# A nanobody against the UPF0235 protein C0J27_04235

The target was C0J27_04235, a UPF0235 protein from Candidatus Dependentiae. The site combined an exposed strand with neighbouring helices and loops. All structures and binding outcomes here came from computation, not experiment.

Target sequence: MALRLEIKVVPCSGKLHFALDKQQRLKCYLKAAPQDGQANYELIKFIAKSCGVTQADVDIVAGLISRNKVLLITTCLSYEQFLHKVGLEKQVEIF

Starting nanobody: QVQLVESGGGLVQPGRSLRLSCAASGYPFSFKAVAWYRQAPGKQRELVASIYSDGSTEYADSVKGRFTISRDNGKNTVYLQMNSLKPEDTAVYYCNVASMRYWGQGTQVTVSS

The two are predicted to dock like this:
């Protein structure tokens, strides 16, 4: 089973947490600097911990040099289960 | 333990080509995102090219059109073909998998007339 996440990364933020923006897009705030792959490493570690999987189960499949990334995670969690696990819920769209 | 070994660097004249290799042992990284970075003297290490598990690639603007990253899954090896080399490309070149913390010694590329 695999979970695909599209995520915008905010490095050097002083915090390590997930959020949803007004368009319900997933963001991840990282403490690490973007240099030397530090932010990518911290993101993989944080995602793995949040999903209860190992770092080997997390792969960046697009956007290594971009703040807009796509991850593929070997997990049985659905996206909604992932959001719930990290304390987020999708807002109901009006329309 | 995963080890990545970079090779293929050297001293070349501007306009020439080099092909760098990144070989892995202890880890089948054929199905992981791999990137080439470079570090010039006095500068921060920067990512120059990425290849993803599905074979797609991305490049930094400074090398787009001149560098090509590729992978040979049978050899567990990633390559960086560097064409039309410029003095600004002078750096130590490293490969890395995003999940890894450590950096190897890299391979020196020097472009000088």
């Amino acid at each position: 089973m695999a979970l695909r996440l599209e995520i915008k990364v905010v490095p050097c933020s002083g915090k390590l947490h997930f959020a949803l923006d007004k368009q319900q897009r997933l963001k991840c705030y990282l403490k690490a600097a973007p240099q030397d792959g530090q932010a990518n490493y911290e993101l993989i570690k944080f995602i793995a911990k949040s999903c209860g999987v190992t770092q080997a189960d997390v792969d960046i499949v697009a956007g290594l040099i971009s703040r807009n990334k796509v991850l593929l995670i070997t997990t049985c969690l659905s996206y909604e289960q992932f959001l719930h696990k990290v304390g987020l819920e999708k807002q109901v769209e009006i329309f | 333990q995963v080890q990545l070994v970079e090779s293929g660097g050297g001293l070349v004249q501007p306009g020439r080509s080099l092909r760098l290799s990144c070989a892995a042992s202890g880890y089948p990284f054929s199905f992981k995102a791999v990137a080439w970075y470079r570090q010039a003297p006095g500068k921060q290490r920067e990512l120059v090219a990425s290849i993803y598990s599905d074979g797609s690639t991305e490049y930094a603007d400074s090398v787009k059109g001149r560098f090509t990253i590729s992978r040979d899954n049978g050899k567990n090896t990633v390559y960086l073909q560097m064409n039309s080399l410029k003095p600004e490309d002078t750096a130590v070149y490293y490969c890395n998998v995003a999940s890894m913390r450590y950096w190897g010694q890299g391979t020196q590329v020097t472009v000088s007339s």

Numbering is sequential along each chain rather than by antibody convention. Each round mutated the parent sequence, the best nanobody so far.

## The Y41 helix and the strand edge

Round 1 made R101G in CDR3, and predicted binding improved. The arginine had rested against target Y41, which glycine only grazed. Binder A33 left target L64, but binder Y37 reached target G37, and binder S99 gained a contact and backbone hydrogen bond with target Q55. Removing bulk probably let the loop settle closer. R101G was kept.

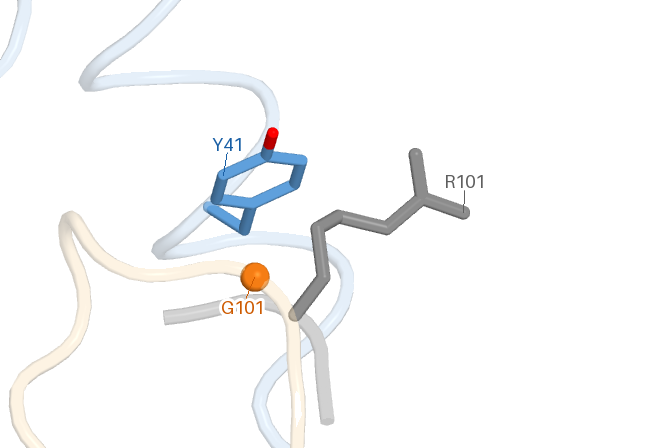
R101G beside target Y41, with the old side chain gray, the new one orange and target residues blue. These views use one predicted model apiece and draw its polar contacts as dashes; the text goes by what most predictions agree on, which may be fewer bonds.

Round 2 tried K32H in CDR1, and the modelled interaction held its strength. Histidine preserved the lysine's contact with target D59 and hydrogen bond to the A56 backbone, but lost the bond to V58, while binder A33 regained target L64. A full positive charge seemed dispensable. The parent sequence stayed.

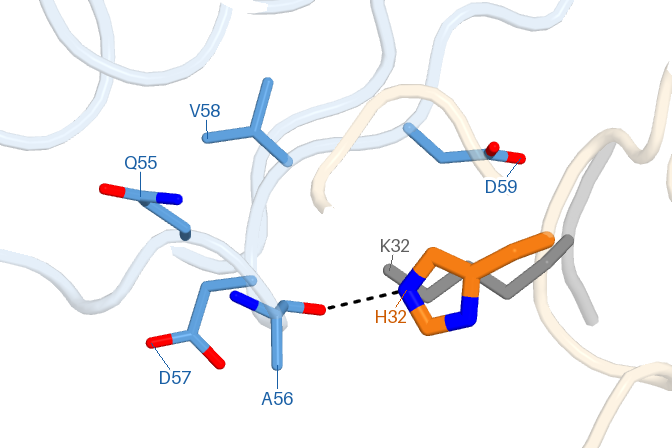
K32H with target Q55 through D59.

In round 3, F31L made the predicted interaction neither stronger nor weaker. Both CDR1 side chains merely brushed target D59, so the ring apparently contributed little. It was not adopted.

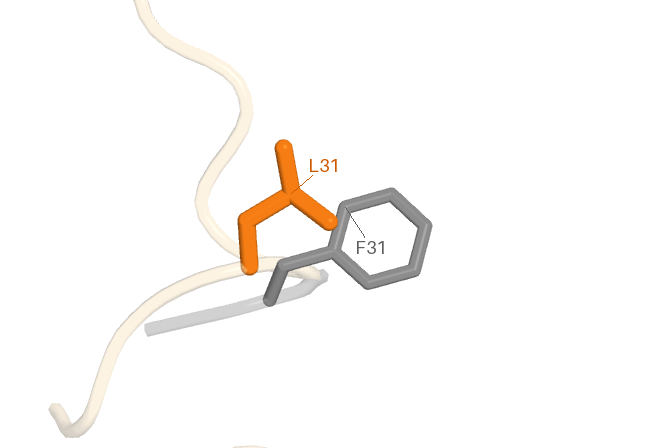
F31L, with no target residue close enough to draw.

Round 4 paired K32H with V34T and was expected to lose affinity. H32 lay against target A56 instead of D59, without the V58 bond, and binder position 34 made no lasting contact. Binder M100 gained target A56, but S99 no longer nestled against Q55. Since K32H alone had been neutral, threonine seemed unhelpful in this background. Both were dropped.

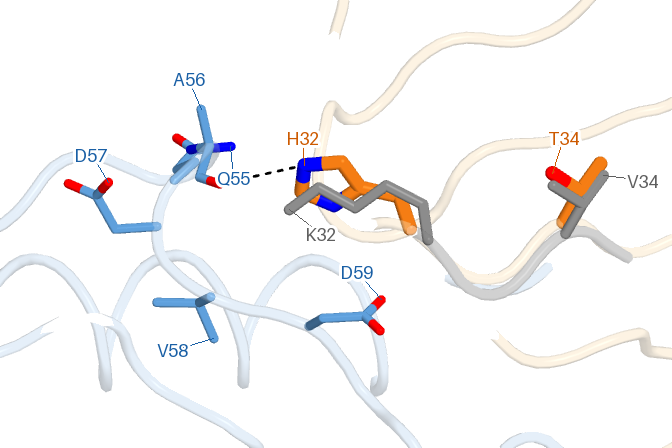
K32H and V34T with target Q55 through D59.

## Around I44, Q55 and the L64 loop

With S53T and S99D in round 5, predicted recognition deteriorated. In CDR2, T53 lost the serine's faint contact with target D59 and V61. D99 still touched target I44 but gave up Q55, hydrogen bond included, possibly because a carboxylate is costly to bury there. New bonds from binder E58 to the target G63 and L64 backbone did not compensate, and the pair was discarded.

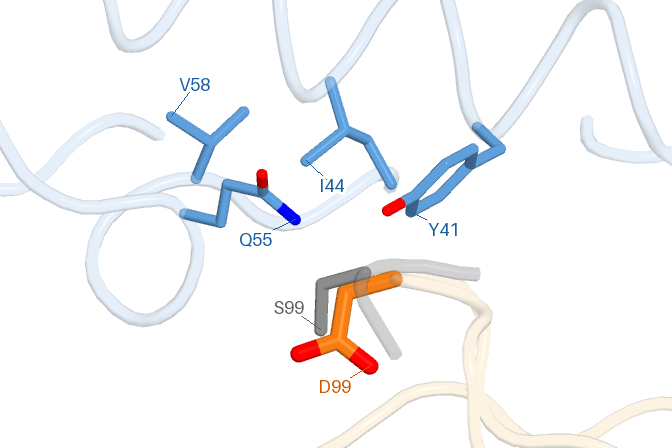
S99D with target Y41, I44, Q55 and V58.

Round 6 combined F31M and S99L, and modelled binding was impaired. M31 remained peripheral, and binder E58 bonded to target G63. Leucine, like aspartate, kept target I44 and lost Q55, suggesting that size mattered at position 99 as well as charge. Neither mutation was retained.

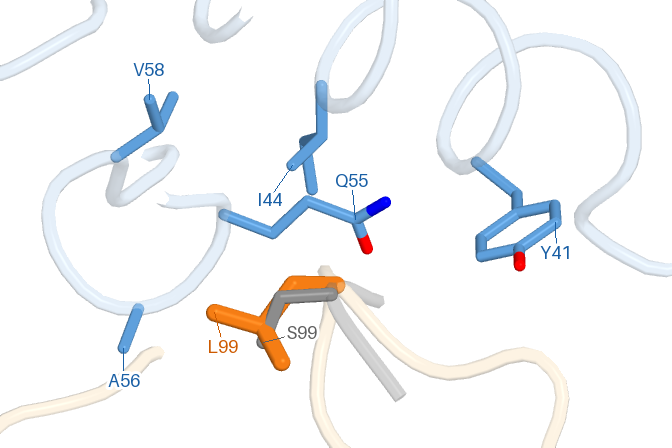
S99L with target Y41, I44, Q55, A56 and V58.

Round 7 brought together F29L, K32H and D54S, and the predicted interaction gained strength. H32 again bonded to and lay against target A56, giving up V58 and D59. Binder positions 29 and 54 had no persistent contacts before or after, so the interface did not explain the gain. All three entered the parent sequence.

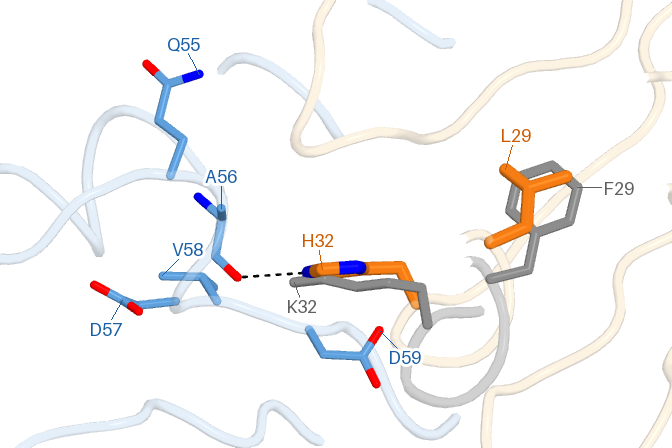
K32H and F29L with target Q55 through D59.

In round 8, Y27I, S53T and E58D made the computed interaction much weaker. I27 lost the tyrosine's light touch on target A56, and binder H32 stopped resting against that residue. T53 preserved the hydrogen bond that serine now made to target D59. The shorter D58 leaned on target I65, whereas glutamate had skimmed G63 through I65. No single cause could be isolated, and the set was rejected.

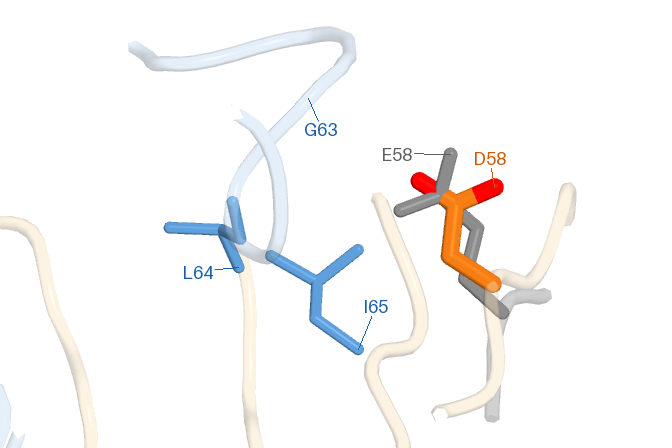
E58D with target G63, L64 and I65.

Round 9, with Y59V, S99G and G101P, was predicted to lose affinity. Binder position 59 stayed marginal beside target I65. G99 lost its hold on target I44 and its bond to Q55, while P101 pressed against Y41. Although binder H32 gained a bond to target V58, the altered CDR3 probably seated less well. Nothing was carried forward.

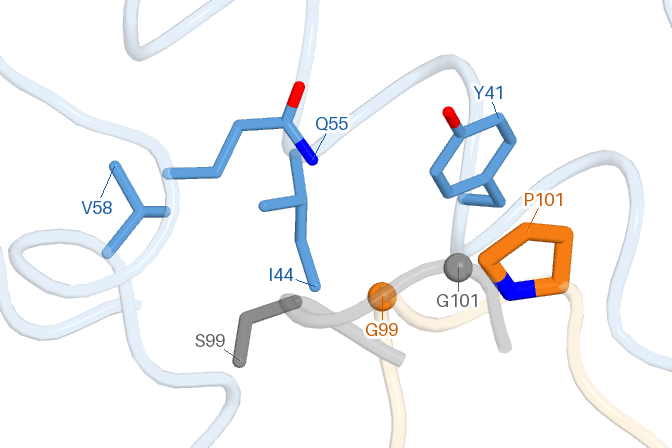
S99G and G101P with target Y41, I44, Q55 and V58.

## Along the D59 strand

When F31L and V34T were combined in round 10, predicted recognition improved. Position 31 still only skimmed target D59, and 34 stayed out of contact, but binder H32 and E58 gained hydrogen bonds to the backbone of target V58 and G63, respectively. Neither mutation had helped earlier, so the benefit was probably indirect and dependent on background. Both were kept.

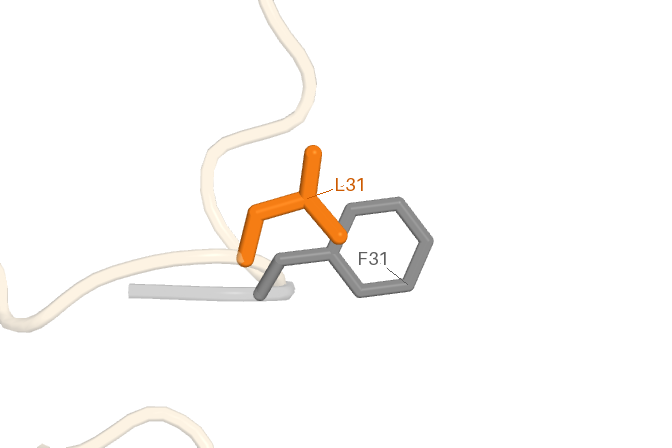
F31L, with no target residue within drawing range.

Round 11 introduced Y27H, H32Y and Y52R, and predicted binding was severely impaired. No reliable complex emerged, so new contacts could not be read. Previously, binder Y27 had grazed target A56, H32 had held the strand edge, and Y52 had covered target I60, V61, A62 and L64 while bonding to the G63 and L64 backbone. Arginine would plausibly suit that nonpolar patch poorly, though the other mutations may have contributed. All were discarded.

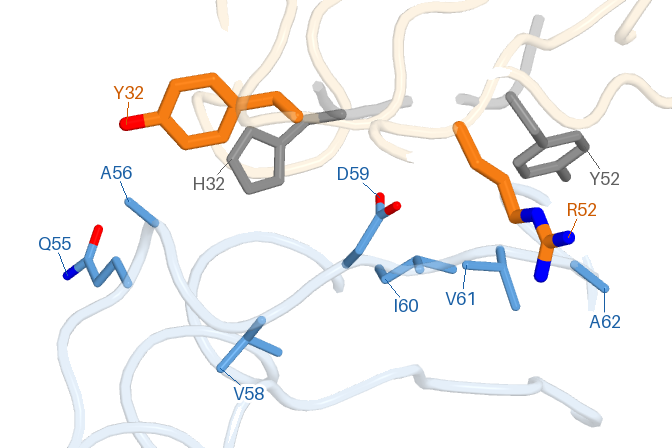
Y52R and H32Y with target Q55, A56 and V58 through A62.

With L31Q and A33S in round 12, the modelled interaction lost much of its strength. Q31 remained peripheral, while S33 kept the backbone bond to target D59 and added contact with L64. However, the bonds from binder H32 to target V58 and binder E58 to target G63 disappeared, hinting that the more polar CDR1 sat differently. The parent sequence stood.

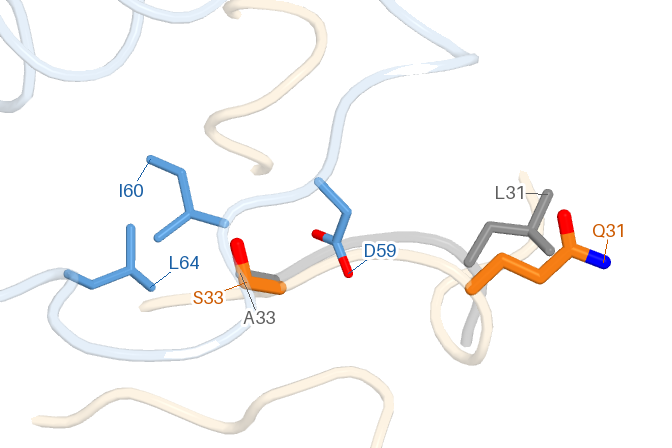
A33S and L31Q with target D59, I60 and L64.

In round 13, G101V alone made the predicted interaction far weaker. Valine contacted target Y41 more fully than glycine had, and binder A33 reached L64, but the backbone bonds from A33 to target D59 and S99 to target Q55 were lost. As arginine and proline had also suggested, bulk here seemed to prop the surfaces apart. Glycine stayed.

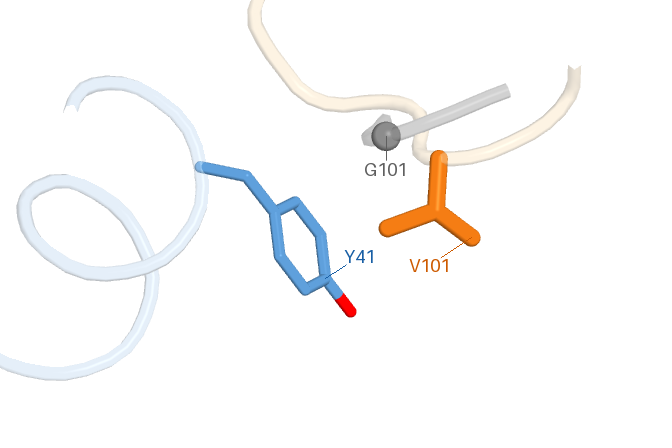
G101V beside target Y41.

## CDR2 and the interface rim

Round 14 made P28A, S56G and Y59H, and was expected to gain affinity. Binder positions 28 and 56 stayed clear of the target, and H59, like tyrosine, only brushed target I65. Binder H32 even lost its bond to target V58, so the contacts offered no explanation. All three joined the parent sequence.

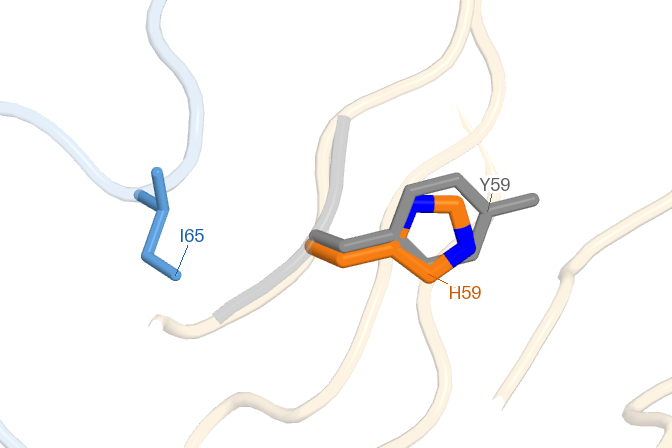
Y59H beside target I65.

With L31M and Y52I in round 15, predicted recognition deteriorated sharply, leaving no trustworthy binding orientation. L31 had hardly met target D59, making Y52I the likelier cause. Isoleucine is hydrophobic but lacks the broad ring and hydroxyl with which tyrosine had engaged target I60 through L64. Both were rejected.

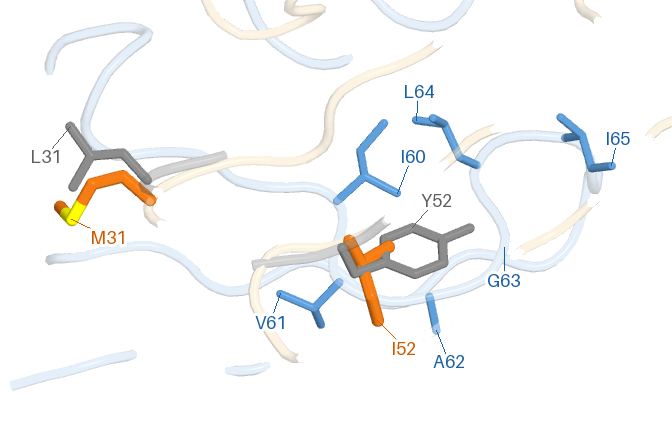
Y52I and L31M with target I60 through I65.

Round 16 combined L31N, H32D and E58V, and modelled binding was badly impaired, again without a dependable complex. Position 31 had been peripheral, but aspartate at 32 might repel target D59, which histidine had contacted, and valine could not reproduce the glutamate side chain's hydrogen bonding near target G63. None was kept.

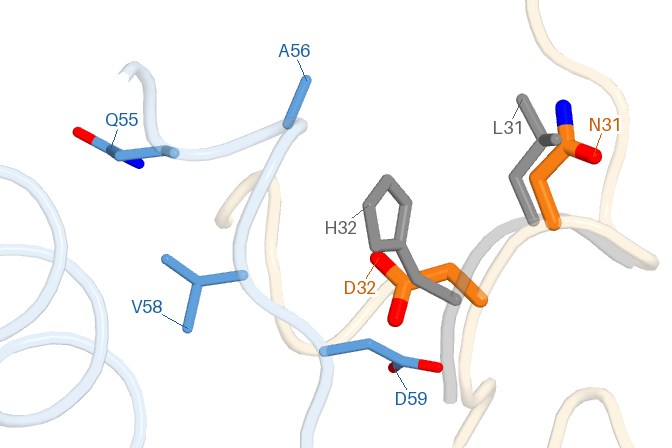
H32D and L31N laid onto the earlier design's pose, with target Q55, A56, V58 and D59.

With A28T and S54D in round 17, the predicted interaction kept its strength. Neither binder position made lasting target contact before or after, consistent with tolerance at both. The parent sequence remained.

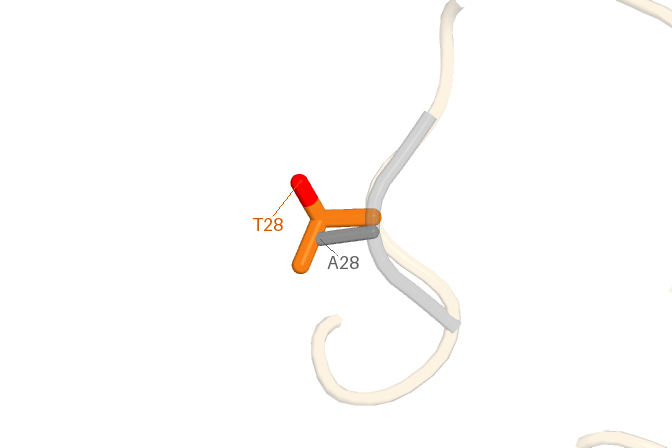
A28T, with no target residue near enough to show.

## The whole interface

The best design came from round 14 and carried P28A, F29L, F31L, K32H, V34T, D54S, S56G, Y59H and R101G. Its interface was modelled with confidence, and its predicted binding was far better than the start's.

Final nanobody: QVQLVESGGGLVQPGRSLRLSCAASGYALSLHATAWYRQAPGKQRELVASIYSSGGTEHADSVKGRFTISRDNGKNTVYLQMNSLKPEDTAVYYCNVASMGYWGQGTQVTVSS

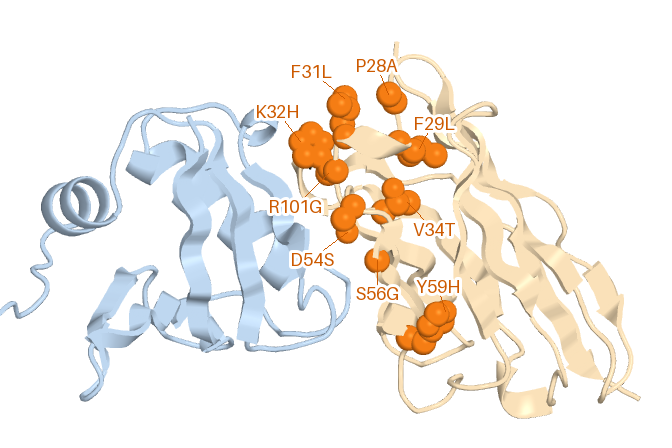
The final complex, with the target pale blue, the binder pale orange and side chains differing from the start as orange spheres.

The predictions favored a binder that lay close along the target's strand. Binder Y52 supplied a ring and hydroxyl for target I60 through L64, supported by L47 and S50 against L64 and by E58 bonding to G63. Histidine or lysine at binder position 32 bonded to the target A56 backbone, while A33 and S53 held target D59. Framework R45 formed a salt bridge with target D36 and Y37 met G37, though neither was varied.

In CDR3, the models preferred small residues: serine at 99 for target I44 and Q55, and glycine at 101 opposite Y41. The clearest thing to avoid was bulk at 101. Combined mutations also argued against replacing Y52 or S99, putting an acid at 32, or making 31 polar.